Side-chain changes in a minibinder against TsaE

The target was the tRNA threonylcarbamoyladenosine biosynthesis protein TsaE from Rhodospirillales.

Target sequence: MRRMMTFAAVLKSLEDTRAMGACLARCLPSGAVCLLRGDLAAGKTTLVKAVCAQYAIAPQAVTSPTYTIANWYEGDVVVCHVDFYRLESPDDLYNLDDGDWLNPDGPTFIEWPDVALNFLKGVDTLEISLGNVDGDTAARRVTVSARGESYGALFSALGALAEVRGLTVLAPGSDKGAHAPC

Starting minibinder sequence: MTINEYFADKFMEQYFKLKKYLDENKFTDEQKHEILKALSNFSYEFDKELDKVLEKFGGDGDIEIR

The two are predicted to dock like this:
């Protein structure tokens, strides 16, 4: 039975989101598959921009893949950015080749990923959920989870990030603050 | 088609029906994510249990659909 790793915190500002993106860029293994969830599509794309900036990808190149389904960004590391929101039937997904939306040489970020979960059977995935904080338009709640050891270095780095930046660490799966052991 | 593929397809059909219902009603994106995640996790866990049944009976899981 594989051990679940979790991290949950409040990102107080855009600067915290950028710092988290830098942490991801440094620590994600090659071929990482990151599942993005949450209320804030702009917050999810902002996190992808923050990662891509560490790979020398221009922020203007990073745009929502809602209509294109998959965007490929080329920098020091290639990034694939996917959005399954507009899929309407199983055939829409079957008509994609795996090479159109999975990146073996760098991270793949997938928005609205749950339609494709069975296609990722046997793949270690990183799950990232972003949400609002009541009464604070600059702050975001973030929850990160993964099974297995592929992401262990990332979770150590996220813990260190929380200390350095003074982030409020939360209980996993909560909309509001509670302490969660890492 | 394997039996695993058959049921995965059936769950995906339900995924799209449920998503359409949620999109047509007043659900937040966070609520939609949690609801759709639960359905997909059920499908994923069902598939793992089906593998156990198939291993017990020694089959390869192929079925004919009429």
């Amino acid at each position: 039975m594989r051990r679940m790793m979790t991290f949950a915190a409040v990102l107080k500002s855009l600067e915290d989101t950028r710092a988290m993106g830098a942490c991801l860029a440094r620590c994600l293994p090659s071929g990482a598959v990151c599942l993005l969830r949450g209320d804030l599509a702009a917050g999810k794309t902002t996190l992808v921009k923050a990662v891509c900036a560490q790979y020398a990808i221009a922020p203007q190149a990073v745009t929502s893949p809602t209509y294109t389904i998959a965007n490929w960004y080329e920098g020091d590391v290639v990034v694939c950015h996917v959005d399954f929101y507009r899929l309407e039937s199983p055939d829409d997904l079957y008509n994609l080749d795996d090479g159109d939306w999975l990146n073996p040489d760098g991270p793949t970020f997938i928005e609205w990923p749950d339609v494709a979960l069975n296609f990722l059977k046997g793949v270690d995935t990183l799950e990232i959920s972003l949400g609002n904080v009541d009464g604070d338009t600059a702050a975001r709640r973030v929850t990160v989870s993964a099974r297995g050891e592929s992401y262990g270095a990332l979770f150590s780095a996220l813990g260190a990030l929380a200390e350095v930046r003074g982030l409020t660490v939360l209980a996993p799966g909560s909309d509001k603050g509670a302490h969660a052991p890492c | 088609m394997t039996i695993n593929e058959y049921f995965a397809d059936k769950f995906m059909e339900q995924y799209f029906k449920l998503k359409k219902y949620l999109d047509e009603n007043k659900f937040t994106d966070e609520q939609k994510h949690e609801i759709l995640k639960a359905l997909s996790n059920f499908s994923y866990e069902f598939d793992k249990e089906l593998d156990k049944v198939l291993e017990k009976f020694g089959g390869d899981g192929d079925i004919e659909i009429r």

All structures and binding outcomes were computational predictions, with no laboratory measurement behind them.

The D23Y/N41F mutant was predicted to interact far more weakly than the starting design. Binder Asp23 and Asn41 had only grazed target Tyr85 and Leu117, respectively, and the mutant could not be placed reliably on the target. Aromatic rings may have been too bulky at one or both sites. The starting sequence remained the working design.

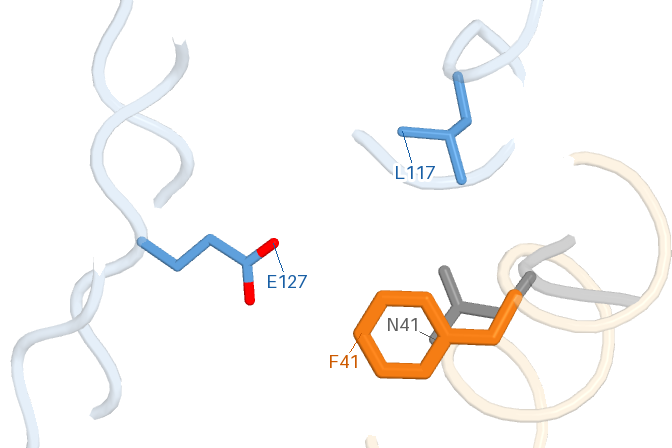
N41F overlaid on the earlier pose near target Leu117 and Glu127, with the old side chain gray, the new one orange and target residues blue. Each close-up shows one of several predicted models, with close polar atoms joined by dashes; a bond that most other predictions lack is treated as absent in the text.

Q31K/S40R/N41I was a probable severe impairment in the prediction and was discarded. Binder Gln31 had made no lasting contact and Asn41 very little, but Ser40 had rested against target Asp114 and hydrogen-bonded to its backbone. No dependable complex emerged. Arginine plausibly overfilled the space suited to serine, although it was not tested alone.

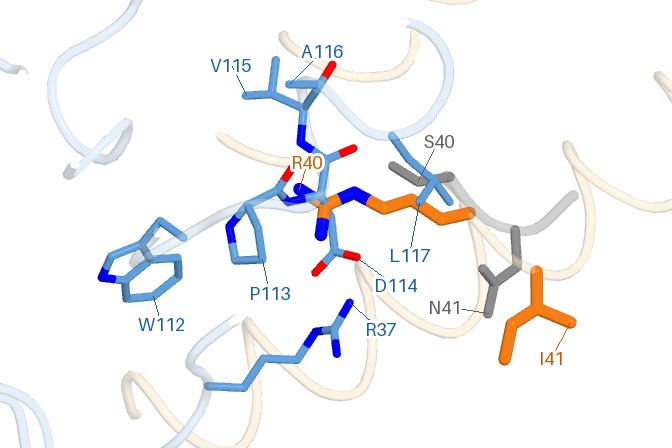
S40R and N41I overlaid on the earlier pose near target Asp114, Val115 and Leu117.

Predicted binding after F16K/T28S/D29S was much weaker, and the mutant was dropped. Binder Phe16 had covered target Leu87, Glu88, Ser89, Pro90 and Val115, Asp29 had touched target Asp39 and Trp112, and Thr28 had no stable partner. The new binding mode was uncertain, but exchanging a broad nonpolar ring for a charged chain seemed the likeliest cause.

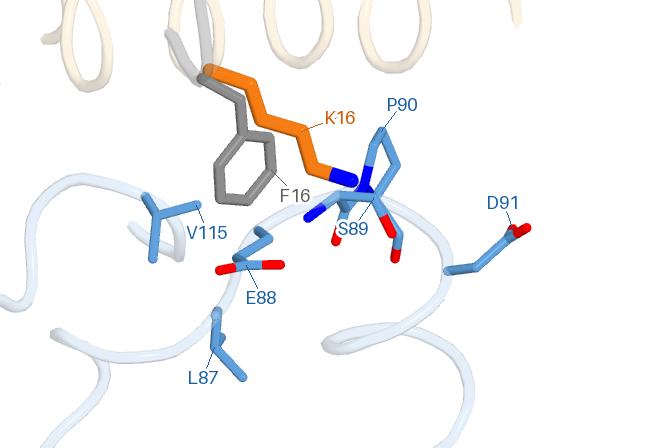
F16K overlaid on the earlier pose near target Leu87, Pro90 and Val115.

With D9K/E30H/H33N, recognition of the target was expected to improve, and this mutant became the working design. Binder Lys9 gave up the aspartate's hydrogen bond to target Tyr94 but lay against both Tyr94 and Pro90, as its longer aliphatic chain allowed. Binder His30 made a backbone hydrogen bond to target Asp39, which Glu30 had scarcely reached. Binder Asn33 kept the contact with target Trp112 but lost those with Arg37 and Gly38, while binder Met12 exchanged target Val115 for Tyr94. Removing negative charge near target Asp39 and Asp91 may have helped, though no single change could be credited.

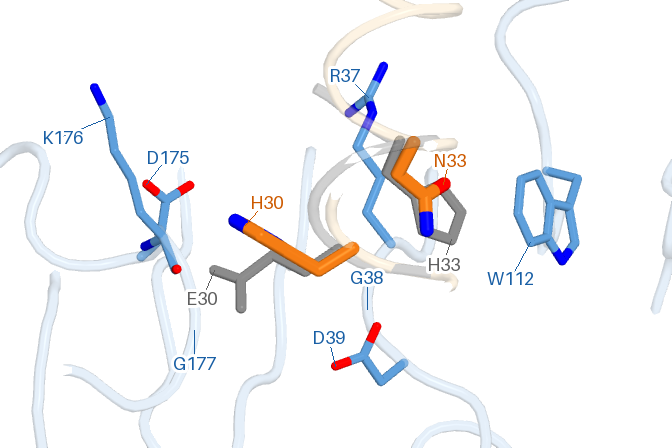
H33N and E30H near target Arg37, Gly38, Asp39 and Trp112.

M12K/D23V/Y44Q pushed modelled binding sharply downward, gave no trustworthy pose and was rejected. Binder Met12 had sat among target Pro90, Leu93, Tyr94 and Phe119, a nonpolar setting probably ill suited to lysine. The mutant also removed the binder Asp23 side chain, by then hydrogen-bonded to target Tyr85, and the Tyr44 ring that had lain against target Leu117 and Lys121.

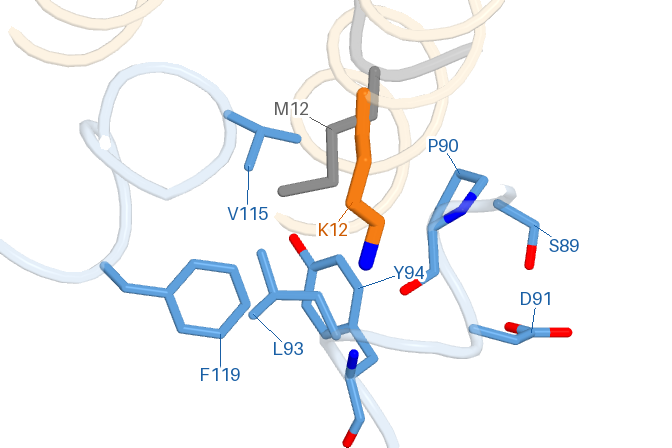
M12K overlaid on the earlier pose near target Pro90, Leu93, Tyr94 and Phe119.

Introducing N41Q/E64K raised the binder's predicted affinity, and both changes were carried forward. Binder Gln41 only brushed target Leu117, as asparagine had, and loop position 64 made no persistent contact before or after. Binder Met12 regained target Val115 and lost Phe119. These contacts did not explain the gain.

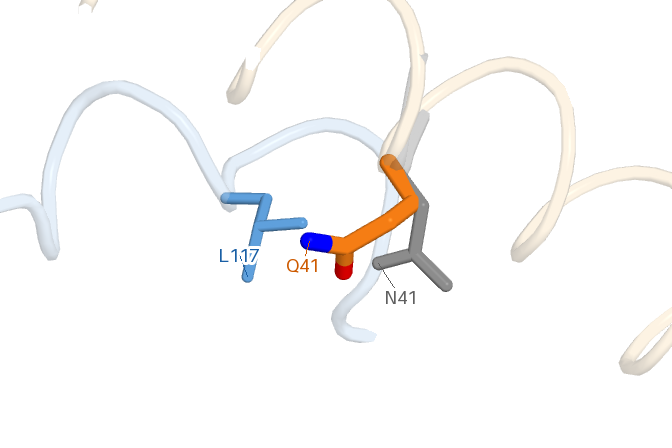
N41Q beside target Leu117.

The interaction computed for E13D/D29T lost much of the working design's strength, and neither change was kept. Binder Glu13 had leaned on target Pro90, while Asp29 had touched target Trp112 and formed hydrogen bonds involving the backbone with Asp39 and Leu40. The mutant's placement was unreliable. Shorter reach at position 13 or a β-branched residue near the start of the second helix could have been responsible.

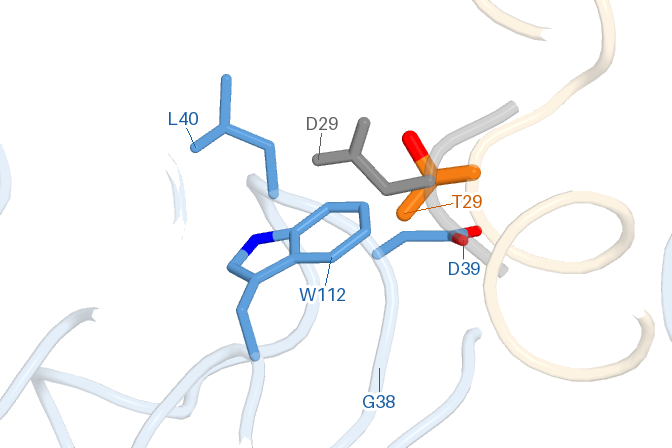
D29T near target Asp39, Leu40 and Trp112.

Y15F was modelled as a major impairment and was not retained. Binder Phe15 contacted target Asp114 and Val115 just as tyrosine had. Elsewhere, binder Asp23 lost its hydrogen bond to target Tyr85, Asp29 its backbone hydrogen bond to target Asp39, and Lys37 its salt bridge to target Glu127. The hydroxyl therefore appeared to matter, perhaps by positioning the helices, although the local contacts did not show how.

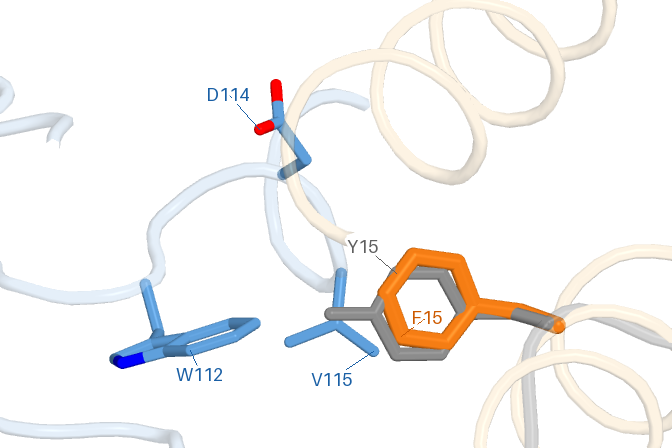
Y15F near target Trp112, Asp114 and Val115.

Binding after E13D/Y15P/D51E was predicted to be far weaker, so the working design stood. No credible pose was obtained. Proline removed the binder's ring from target Asp114 and Val115 and probably distorted the first helix. The accompanying changes shortened binder Glu13, next to target Pro90, and lengthened Asp51, a salt-bridge partner of target Lys121.

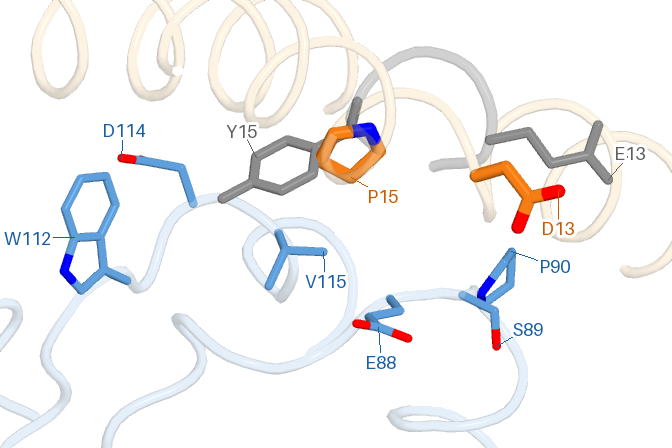
Y15P and E13D overlaid on the earlier pose near target Pro90, Asp114 and Val115.

With K9E/M12Y, predicted recognition deteriorated greatly, and the mutant was set aside without a well-defined complex. Binder Lys9 had lain on target Pro90 and Tyr94, and glutamate restored negative charge near target Asp91. At binder position 12, a rigid tyrosine may have fitted less well than flexible methionine among target Pro90, Leu93, Tyr94 and Val115.

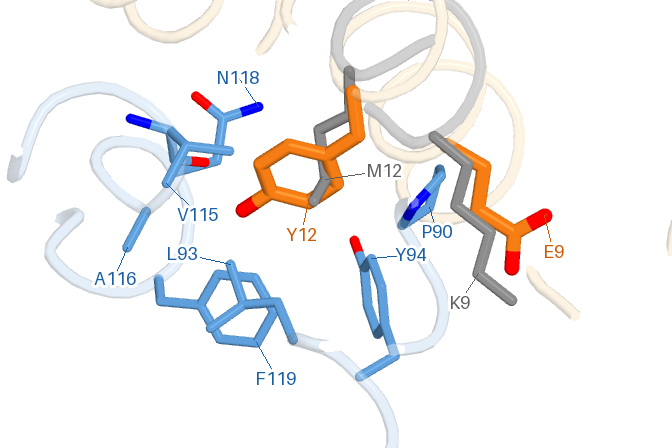
M12Y and K9E overlaid on the earlier pose near target Pro90, Leu93, Tyr94 and Val115.

A8T moved computed binding upward and entered the working design. Binder Ala8 had hardly reached target Tyr94 and Asn118, whereas threonine packed against both and hydrogen-bonded to Asn118. Binder Met12 also recovered target Phe119. A little added bulk together with a hydroxyl appeared to suit this partly polar site.

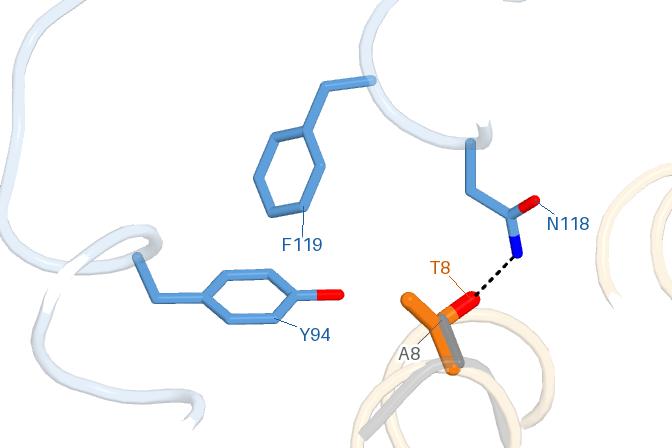
A8T near target Tyr94, Asn118 and Phe119.

Introducing T8L/H30N lowered predicted affinity substantially, and the mutant was abandoned. Binder Leu8 touched target Asn118 and Phe119 but lacked threonine's hydrogen bond and its Tyr94 contact. Binder Glu5 left target Tyr94, Lys9 left Pro90, and Tyr44 lost its backbone hydrogen bond to Asn118. Because binder Asn30 preserved the backbone hydrogen bond to target Asp39, the larger, nonpolar leucine was the more likely cause.

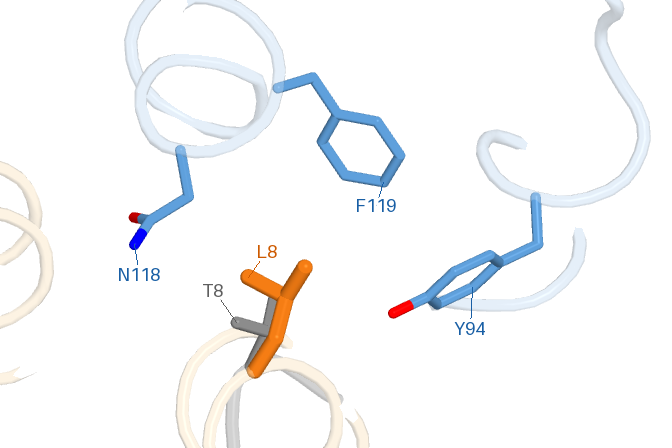
T8L near target Tyr94, Asn118 and Phe119.

The modelled interaction of K9Q/D29N/K37W fell far below that of the working design, which was kept. Binder Lys9 had by then formed a salt bridge with target Asp91; glutamine lost it and only skimmed Pro90 and Tyr94. Binder Asn29 avoided the like-charge pairing with target Asp39 but retained little contact with Trp112. Binder Trp37 likewise removed a like charge beside target Arg37 and reached Leu117, but forfeited the Glu127 salt bridge. Binder Glu5, Thr8 and Glu13 also lost packing on target Tyr94 or Pro90. New polar contacts from binder Lys32, Asn33 and Glu34 apparently did not compensate.

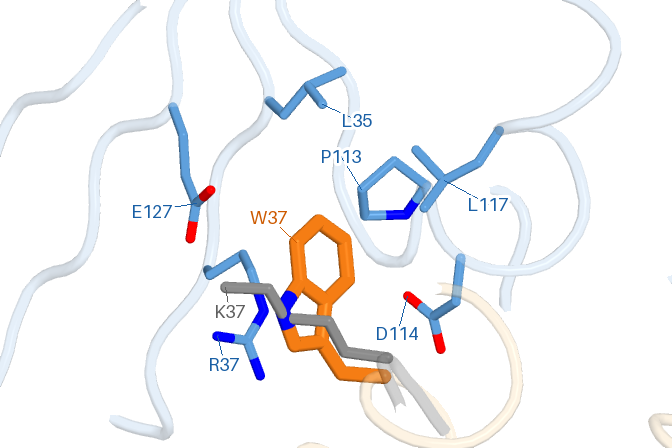
K37W near target Arg37, Asp114, Leu117 and Glu127.

E13L/F16L/L36F was a probable large setback in the model and was discarded, with its binding mode unresolved. Binder Glu13 had contacted target Pro90, Phe16 the surface from Leu87 to Pro90, and Leu36 the side of Trp112. Leucine may have covered less than the ring at position 16, or phenylalanine may have crowded target Trp112.

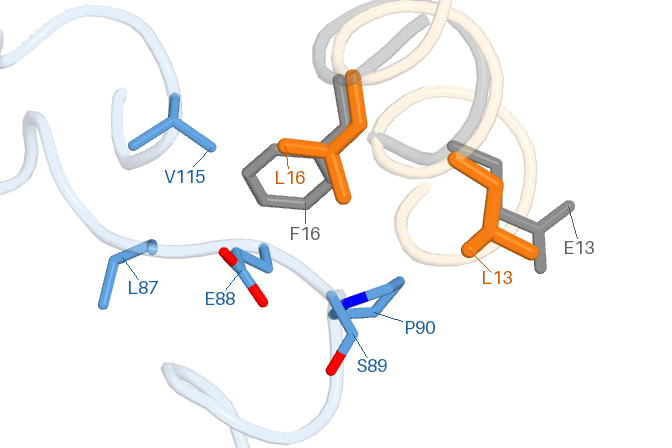
F16L and E13L overlaid on the earlier pose near target Leu87, Pro90 and Val115.

Computed binding after F11Y/S40T was considerably weaker, and neither change was adopted. Binder Phe11 had no consistent target contact, while Tyr11 hydrogen-bonded to the backbone of target Asp114. Binder Thr40 still touched Asp114 but lost serine's bond to that backbone and its contact with target Leu117. Binder Lys32 gained a hydrogen bond to target Tyr85, but Glu5 and Thr8 left Tyr94 and Lys9 left Pro90, suggesting that the first helix had shifted.

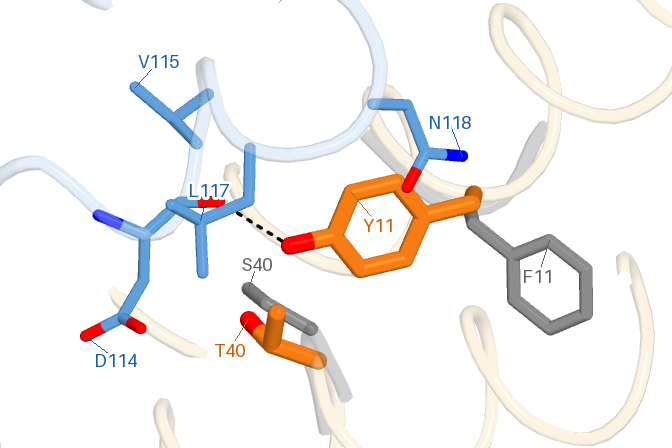
S40T and F11Y near target Asp114, Val115 and Leu117.

With F16K/D47N, recognition was expected to deteriorate sharply, and the mutant, which had no reliable pose, was rejected. Lysine again displaced the binder's ring from target Leu87, Pro90 and Val115, and asparagine removed a charge that had paired with target Lys121. Every mutant lacking Phe16 had fared much worse, consistent with a need for that ring, although each carried other changes.

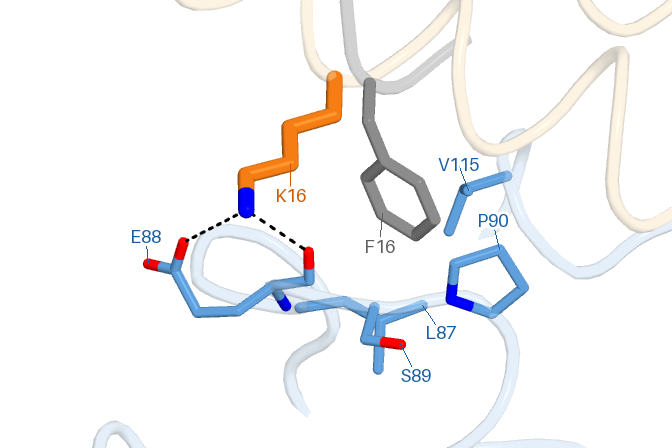
F16K near target Leu87, Glu88, Ser89, Pro90 and Val115.

The best design combined A8T/D9K/E30H/H33N/N41Q/E64K. It was predicted to bind far better than the starting design, with a confidently modelled interface.

Final sequence: MTINEYFTKKFMEQYFKLKKYLDENKFTDHQKNEILKALSQFSYEFDKELDKVLEKFGGDGDIKIR

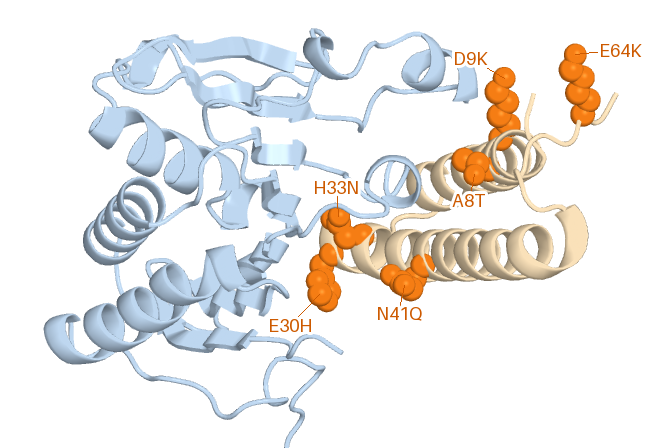
The final complex, with the target pale blue, the binder pale orange and side chains that differ from the start as orange spheres.

Overall, the predictions favored a binder whose first helix placed flexible, nonpolar Met12 among target Pro90, Leu93, Tyr94, Val115 and Phe119, with aromatic Phe16 over target Leu87 to Pro90. The clearest evidence came from single changes: the binder did better with threonine than alanine at position 8, beside target Tyr94 and Asn118, and with tyrosine than phenylalanine at position 15, against target Asp114 and Val115. On the second helix, the favored design used small, polar Ser40 at the target Asp114 backbone, Leu36 against target Trp112, and Tyr44 against target Leu117 and Lys121. Complementary charges paired binder Lys9 with target Asp91, binder Lys37 with target Glu127, and binder Asp47 and Asp51 with target Lys121.

The predictions argued against charged residues at binder positions 12 and 16, larger side chains at 12 and 40, leucine at 8, proline within the first helix, and giving up salt bridges for extra packing. These cautions were less certain, since they came from mutants with several changes.